# A nanobody against a Prevotella DUF4248 domain

The surface this nanobody covers is a patch of helices and loops on a DUF4248 domain-containing protein from Prevotella. It combines aromatic and aliphatic side chains with several glutamates and the exposed backbone of the target's C-terminal tail. All structures and effects described here come from computer prediction, and none has been confirmed by experiment.

Target sequence: MSTCQLKKKNINNELNQGLHPGPYGKSELALLYFPNSTPWVANSHLRRWINRIPELRRRLLDTHYQPTQKFFTAPQVKLIVEYLGEP

Starting nanobody sequence: EVQLVESGGGVVQPGGSLRLSCVASRITGIIGAMAWYRQTPGNQRDWLATIAVFGRENYADSVKGRFTVSRDNAKNTVYLQMNSLRPEDTALYYCRDRARDYWGQGTLVTVSS

Modelled complex:
């Protein structure tokens, strides 16, 4: 249990109606956000929107994200969803 | 350092409508996912709605169909349109920057006949 129980109580009142926790393929996650695009186009869109939120980009880099990875780790997916919202 | 300022609260009769605004400042780039909450005295803050960067909306069952959240990324502003207001909607309404966990100071909505 995290040390931020009050924040968890407030977040727990926010219904978890979005993405299941866990890692996702980059194209897999991007297609959830941009379902009417090809995988390559969806990846480009997701990257562009991440870059429009500099704090999200910085925090992803802090999790040792490598641009050549084919997936986002569970913590990286959580960051993306926290900033962008549920797909 | 992000600052959130809510406005648009006031006194309204049951069945009335109000539109709340939440303006974000001191932010680089666009604002991320935003949420609306409300709080009555002696209770925790209740989640009402969340709006994603791309505009996808999620609502608590208690306000579904009556409240609509929207955003204007060019102005870094989020809105809560509240229709068919009831006395139980009387509360202090907050916006929240979800990822950064910043809160505004709140705007008071009073629904009474």
């Amino acid at each position: 249990m995290s040390t931020c129980q009050l924040k968890k109580k407030n977040i727990n009142n926010e219904l978890n109606q979005g993405l299941h926790p866990g890692p996702y393929g980059k194209s897999e996650l991007a297609l959830l956000y941009f379902p009417n695009s090809t995988p390559w186009v969806a990846n480009s869109h997701l990257r562009r929107w991440i870059n429009r939120i500099p704090e999200l980009r910085r925090r992803l880099l802090d999790t040792h994200y490598q641009p050549t990875q084919k997936f986002f780790t569970a913590p990286q997916v959580k960051l993306i969803v926290e900033y962008l919202g549920e797909p | 350092e992000v600052q959130l300022v809510e406005s648009g609260g006031g006194v309204v009769q049951p069945g009335g409508s109000l539109r709340l605004s939440c303006v974000a400042s001191r932010i680089t780039g666009i604002i991320g996912a935003m949420a609306w909450y409300r709080q009555t005295p002696g209770n925790q803050r209740d989640w009402l709605a969340t709006i994603a960067v791309f505009g996808r909306e999620n609502y608590a069952d208690s306000v579904k169909g009556r409240f609509t959240v929207s955003r204007d990324n060019a102005k870094n502003t989020v809105y809560l349109q509240m229709n068919s207001l009831r006395p139980e909607d009387t509360a202090l309404y907050y916006c929240r920057d979800r990822a950064r966990d910043y809160w505004g100071q709140g705007t008071l909505v009073t629904v009474s006949s």

Numbering runs sequentially along each chain, without an antibody scheme. In the starting complex, CDR1 lies against the target's Trp49, Arg52 and Ile53, while CDR2 covers Tyr33, Phe34, Trp49 and the stretch from Leu84 to Pro87. Arginines in CDR3 pair with the target's Glu14, Glu55 and Glu86. Each design is compared with its parent, the best design up to that point.

## CDR1 and CDR2 around the target's Trp49

The first change is T50V, at a CDR2 threonine that only grazes the target's Glu14. It is predicted to be neutral. Valine keeps the same marginal contact, so the threonine hydroxyl seems to contribute little. The starting design remains the parent.

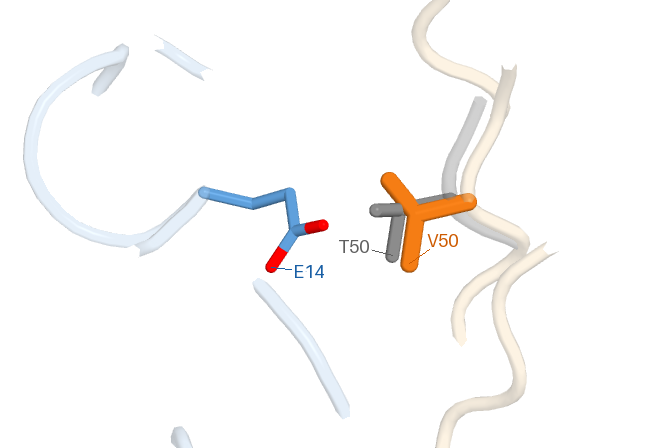
T50V beside the target's Glu14, with the old side chain in gray, the new one in orange and target residues in blue. Here and below, any dashes link polar atoms that lie close in one sampled model; the description keeps to bonds found in a majority of the models.

The next design combines I30R and V53Y. The binder's Ile30 rests on the target's Trp49, Arg52 and Ile53 and makes a backbone hydrogen bond with Arg52; its Val53 rests on Trp49 and Leu84 and makes a backbone hydrogen bond with Leu84. By the model, the pair is far less likely to bind. No reliable pose emerges. A positive charge near the target's Arg52 and a bulky ring near Trp49 are both plausible problems, but their effects cannot be separated.

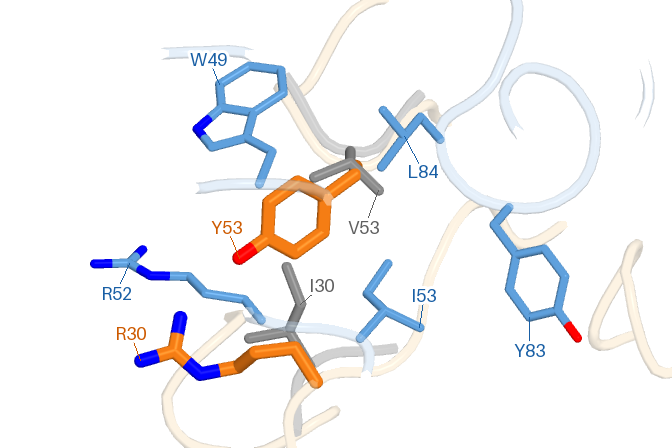
I30R and V53Y with the target's Trp49, Arg52, Ile53, Tyr83 and Leu84.

T28G removes a CDR1 side chain that leans on the target's Pro54. The calculation finds essentially no difference, and the parent stays. Glycine just brushes the target's Arg52 and Pro54, which suggests that the threonine's packing is dispensable.

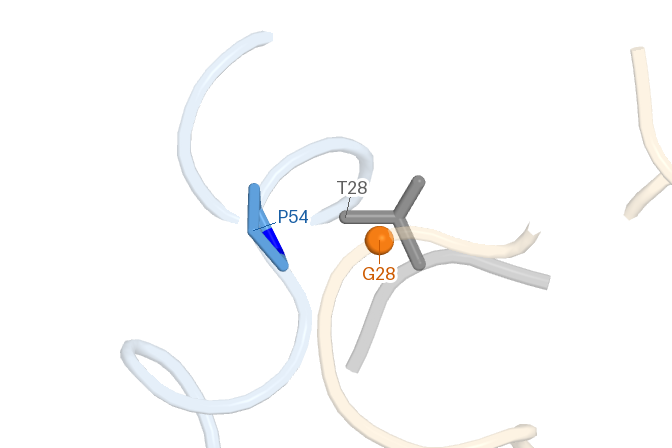
T28G next to the target's Pro54.

T28P replaces the same threonine, together with F54P in CDR2, where the phenylalanine lies against the target's Tyr33, Phe34, Trp49 and Leu84. This design comes out ahead in the prediction and becomes the parent, carrying both prolines forward. Pro28 only skims the target's Arg52 and Pro54, while the binder's own Pro54 retains Tyr33 and Phe34. The binder's Arg100 also stops packing against the target's Glu55. Thinner contacts do not explain a gain. Proline restricts the backbone and might steady either loop, but neither change can be credited alone.

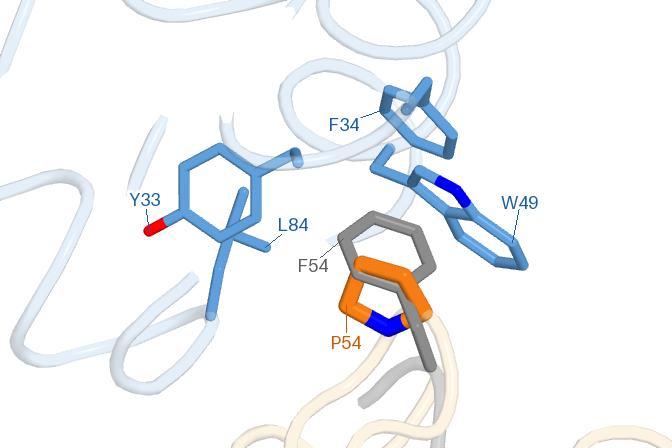
F54P among the target's Tyr33, Phe34, Trp49 and Leu84.

N58I alters a CDR2 asparagine that has only a glancing contact with the target's Gln17. The calculation strongly disfavors it. The nanobody shifts, leaving Ile58 at the edge of the target's Glu86. The binder's Ala33, Ala52 and Val53 pick up contacts with the target's Glu82, Leu84 and Ile53, respectively, but Ile30 loses Trp49 and Arg52, including the backbone hydrogen bond. The new contacts apparently cannot replace that CDR1 grip, though why this change moves the pose is unclear.

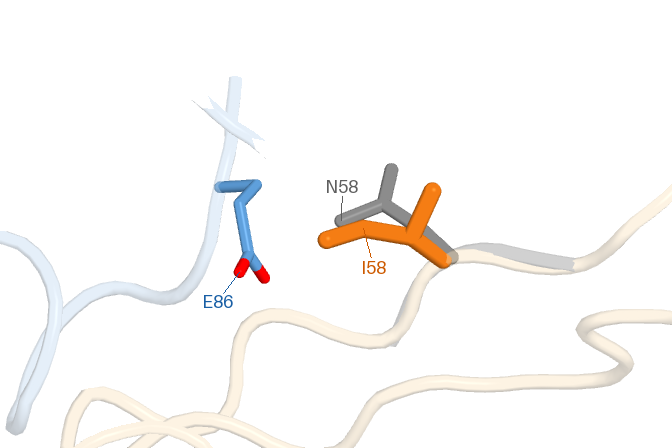
N58I and the target's Glu86, with the old binder laid onto the new pose.

P54I revisits the binder's new proline, which sits on the target's Tyr33 and Phe34. The prediction is level with the parent, so proline stays. Isoleucine keeps both aromatic partners and reaches Trp49, and the binder's Arg100 packs against Glu55 again. The extra contact brings no evident benefit, and proline's rigidity does not appear essential at this position.

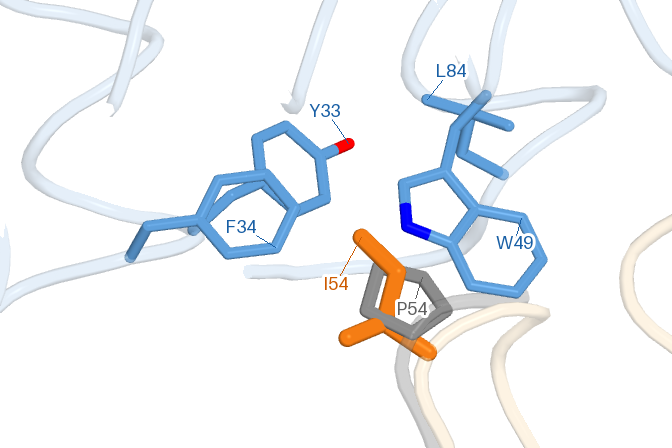
P54I with the target's Tyr33, Phe34, Trp49 and Leu84.

## The helix around the target's Tyr83

G32Y puts a large ring on a CDR1 glycine that lies just within reach of the target's Ile53 and Tyr83. It is predicted to impair binding severely. The tyrosine does pack against both, but the binder's Ile30 loses its contact with Ile53 and its backbone hydrogen bond to Arg52. Glycine probably lets the loop sit close to the target, and a bulky side chain pries the neighboring residues out of place.

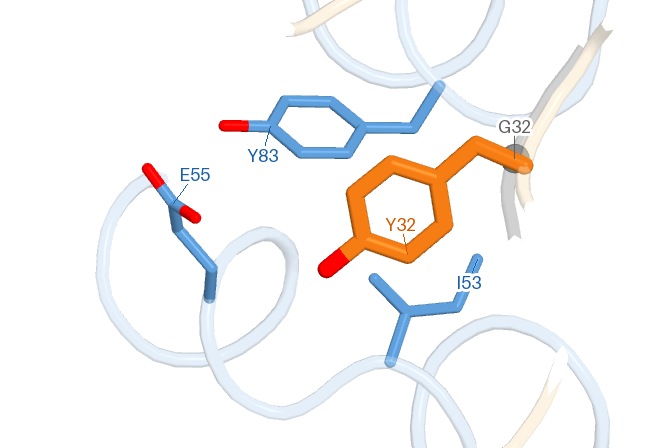
G32Y with the target's Ile53, Glu55 and Tyr83.

A33Q and T50I come together. The binder's Ala33 makes a backbone hydrogen bond with the target's Tyr83, and Thr50 has its faint contact with Glu14. The calculation favors neither this design nor the parent, which is retained. Gln33 preserves the bond to Tyr83, adds hydrogen bonds to the backbone of the target's Val81 and Glu82, and lies against Leu84 and Gly85. Ile50 has no lasting contact. There seems to be room for a longer polar residue at position 33, although the pair yields no net gain.

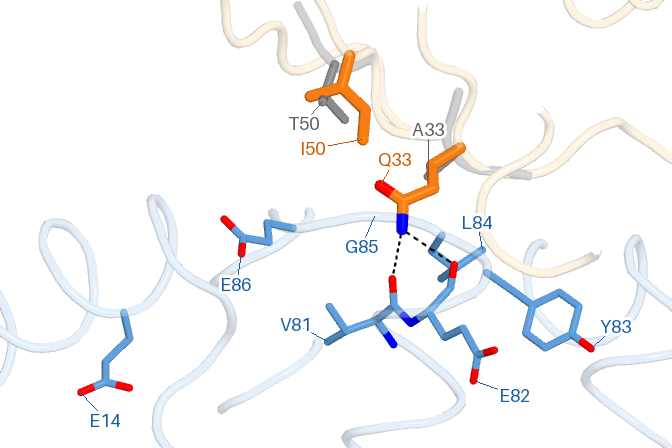
A33Q and T50I with the target's Glu14 and the stretch from Val81 to Glu86.

In CDR3, A99L enlarges an alanine that nestles against the target's Glu82 and Tyr83. This design falls far behind in the prediction. Leucine touches the same residues, but the binder's Arg96 and Arg98 lose their salt bridges to the target's Glu14, and Arg98 no longer packs against it. A likely reading is that alanine already fills the space, and extra bulk disturbs how CDR3 sits.

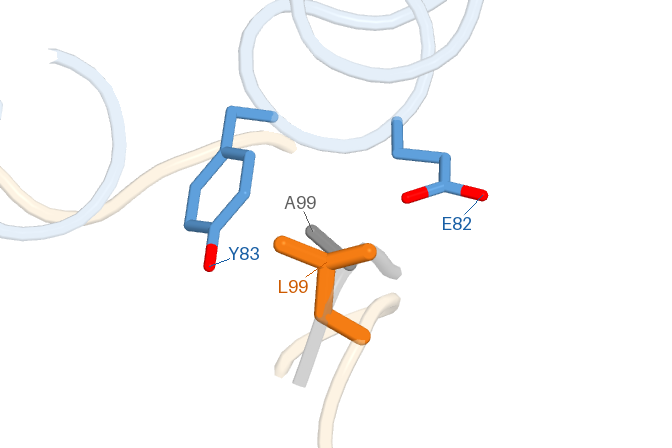
A99L against the target's Glu82 and Tyr83.

The next pair is A35E and V53F. The binder's Ala35 is in slight contact with the target's Glu14, while Val53 has its packing on Trp49 and Leu84 and its backbone bond to Leu84. Together the changes are predicted to be highly deleterious. Phe53 keeps the valine's contacts, and Glu35 finds no stable partner. The target's Glu14 loses its hydrogen bond with the binder's Tyr37, its packing with Trp47 and its salt bridge with Arg96. Repulsion between the two glutamates would fit that pattern, but the larger ring at position 53 may also contribute.

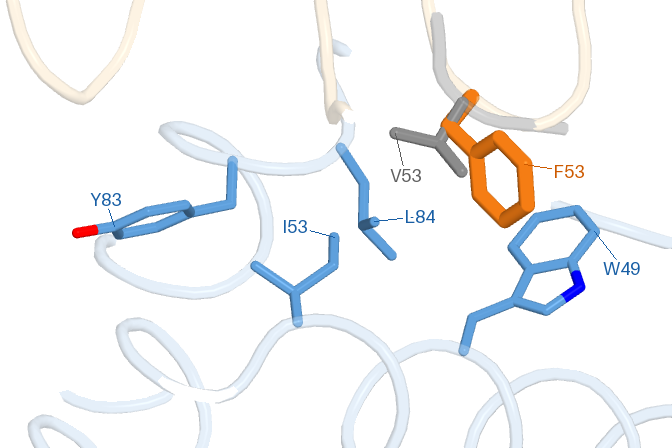
V53F with the target's Trp49, Ile53, Tyr83 and Leu84.

## The target's C-terminal tail

A52N changes a CDR2 alanine that rests on the target's Gly85. The substitution is predicted to improve binding, and Asn52 joins the two prolines in the new parent. It keeps the Gly85 contact and adds a hydrogen bond to the backbone of the target's Glu86. A short amide is well suited to an exposed main chain, and this bond is the likely source of the gain. Meanwhile the binder's Arg98 gives up its packing and salt bridge with Glu14, so that pairing appears expendable.

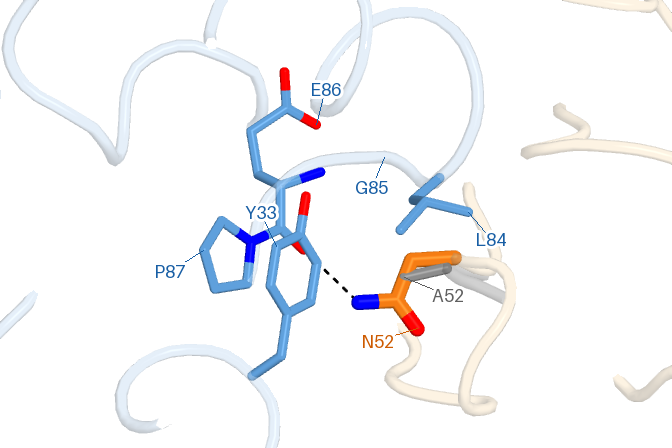
A52N with the target's Tyr33, Leu84, Gly85, Glu86 and Pro87.

R56F replaces a CDR2 arginine that lies along the target's terminal Pro87 and hydrogen bonds to its backbone. The design is less likely to bind, by the model. Phenylalanine cannot make that bond and only brushes the proline. The end of the chain seems to prefer a flexible, positively charged donor to a nonpolar ring.

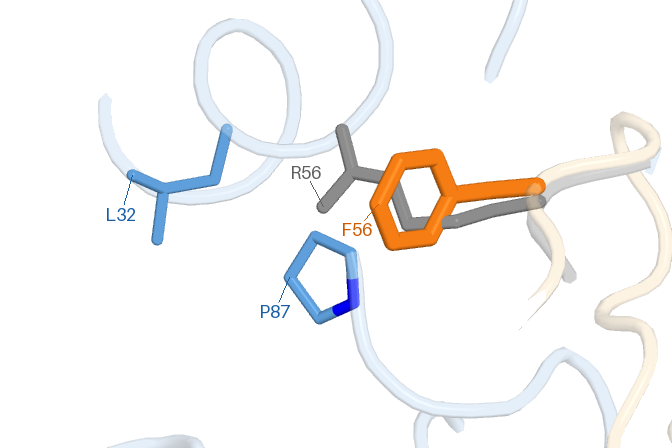
R56F near the target's Leu32 and Pro87.

## CDR1 and the rim near the target's Leu15

I31R introduces a charge at a CDR1 isoleucine that makes only light contact with the target's Ile53. The calculation disfavors it by a wide margin. Arg31 is just as peripheral, yet the adjacent Ile30 loses its packing on the target's Trp49 and Arg52 along with its backbone hydrogen bond. Ile31 may therefore help shape the loop that presents Ile30, a role its own target contacts would not reveal.

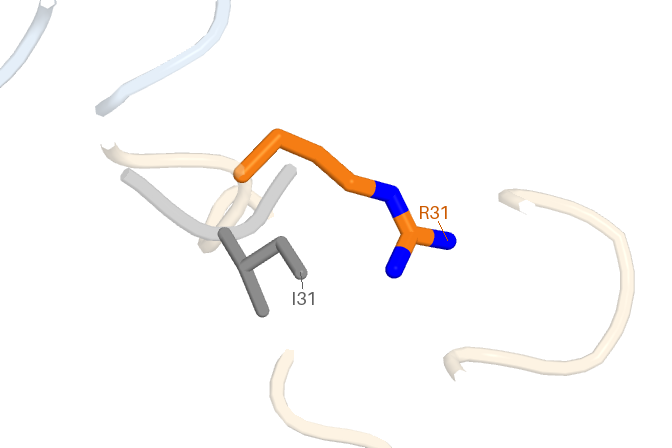
I31R, with no target residue close enough to be drawn.

Y59W enlarges a CDR2 tyrosine at the fringe of the target's Leu15. The predicted effect is neutral, and the change is not kept. Tryptophan makes no persistent contact with the target, and although the binder's Arg98 regains its packing against Glu14, this makes no apparent difference.

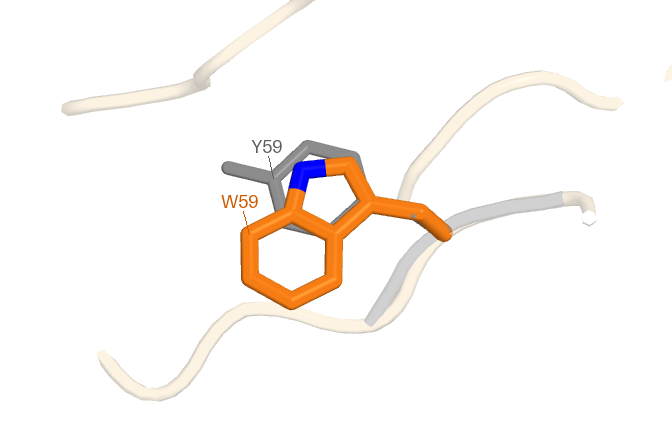
Y59W, with the old binder laid onto the new pose and no target residue close enough to be drawn.

Y59H gives the same tyrosine, still marginally touching Leu15, a smaller and more polar ring. This design comes out about even in the prediction, leaving the parent unchanged. Histidine also lacks a steady partner, so position 59 seems to lie outside the working interface, at least for these aromatic residues.

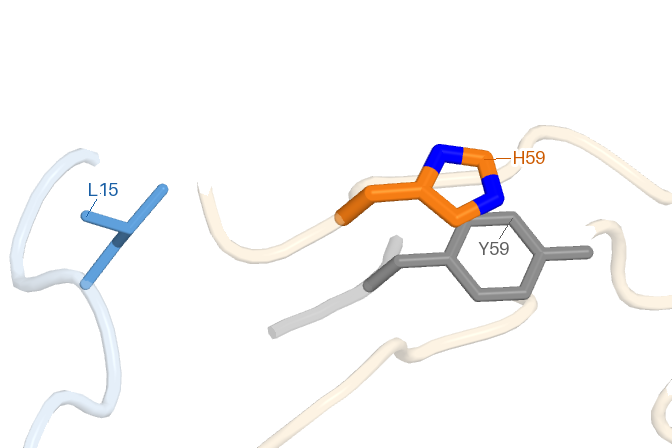
Y59H near the target's Leu15.

## The patch formed by the target's Trp49, Ile53 and Leu84

G29E is paired with V53I. The binder's Gly29 skims the target's Arg52 and Pro54, and Val53 sits on Trp49 and Leu84 with its backbone bonded to Leu84. The combination is predicted to impair binding greatly. Glu29 packs against the target's Pro54 and forms no salt bridge with Arg52. The new isoleucine keeps the valine's contacts and adds the target's Ile53, but the binder's Ile30 loses its backbone bond to Arg52. Replacing the glycine could constrain CDR1, or the extra carbon at position 53 could nudge it aside; the design does not distinguish these.

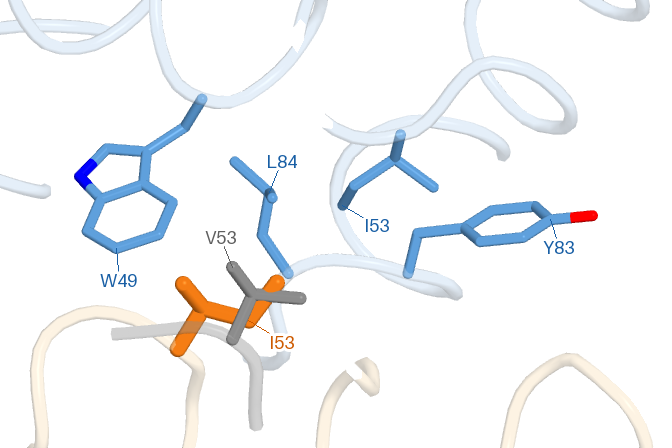
V53I with the target's Trp49, Ile53, Tyr83 and Leu84.

G32M and V53R replace the glycine bordering the target's Ile53 and Tyr83 and the valine held against Trp49 and Leu84. By the model, this design is much less likely to bind, and the parent stands. The prediction settles on no trustworthy pose. Methionine may crowd CDR1, as tyrosine seems to, and arginine brings a charge into a nonpolar patch. Either could be responsible.

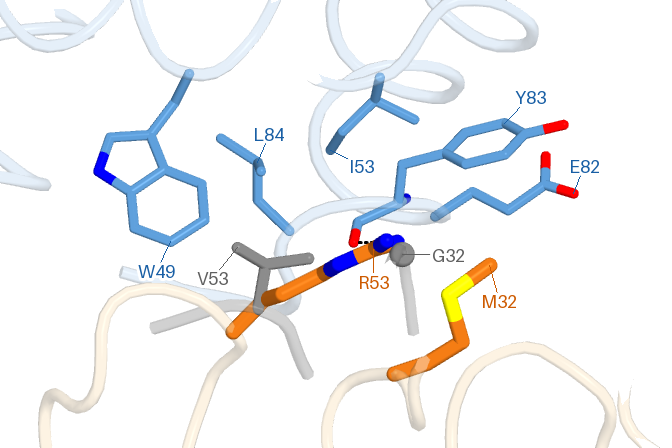
G32M and V53R with the target's Trp49, Ile53, Glu82, Tyr83 and Leu84.

## The resulting complex

The best design overall carries T28P, A52N and F54P. It comes out far ahead of the starting nanobody in the prediction, although confidence in its modelled interface is only moderate.

Best nanobody sequence: EVQLVESGGGVVQPGGSLRLSCVASRIPGIIGAMAWYRQTPGNQRDWLATINVPGRENYADSVKGRFTVSRDNAKNTVYLQMNSLRPEDTALYYCRDRARDYWGQGTLVTVSS

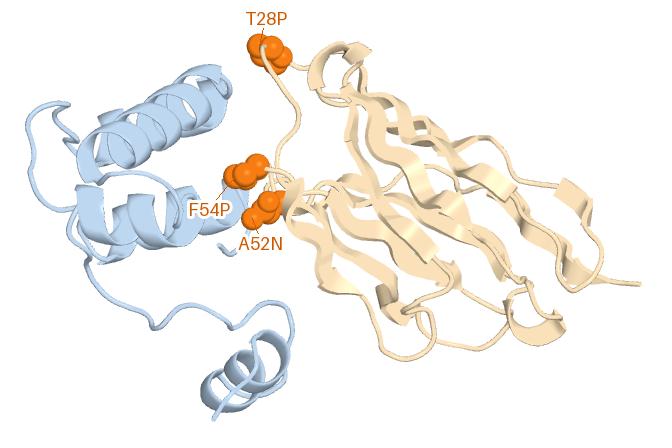
The whole final complex, with the target in pale blue, the binder in pale orange and the side chains that differ from the start as orange spheres.

## What this target wants from a binder

The predictions favor compact nonpolar side chains on the patch around the target's Trp49, supported by backbone hydrogen bonds from the binder's Ile30 to Arg52, Ala33 to Tyr83 and Val53 to Leu84. Designs that loosen Ile30 consistently fare badly, even when they add contacts elsewhere. Valine is the safest choice at position 53, with the caveat that every replacement comes with a second change.

Along the target's tail, the calculation favors hydrogen bond donors: Asn52 for the Glu86 backbone and Arg56 for Pro87. In CDR3, a small Ala99 fits against the target's Glu82 and Tyr83, flanked by Arg98 and Arg100, which form salt bridges with Glu86 and Glu55 in the model. Proline and isoleucine serve about equally at binder position 54, beside the target's Phe34, and positions 28, 50 and 59 tolerate the substitutions tried.

The changes to avoid, by these predictions, are bulk at binder positions 32 and 99, arginine at 31, isoleucine at 58 and phenylalanine at 56. New charges at 29, 30, 35 and 53 are also suspect, though they appear only in pairs. A residue that hardly touches the target is not necessarily free to change, because it may be holding the main contacts in place.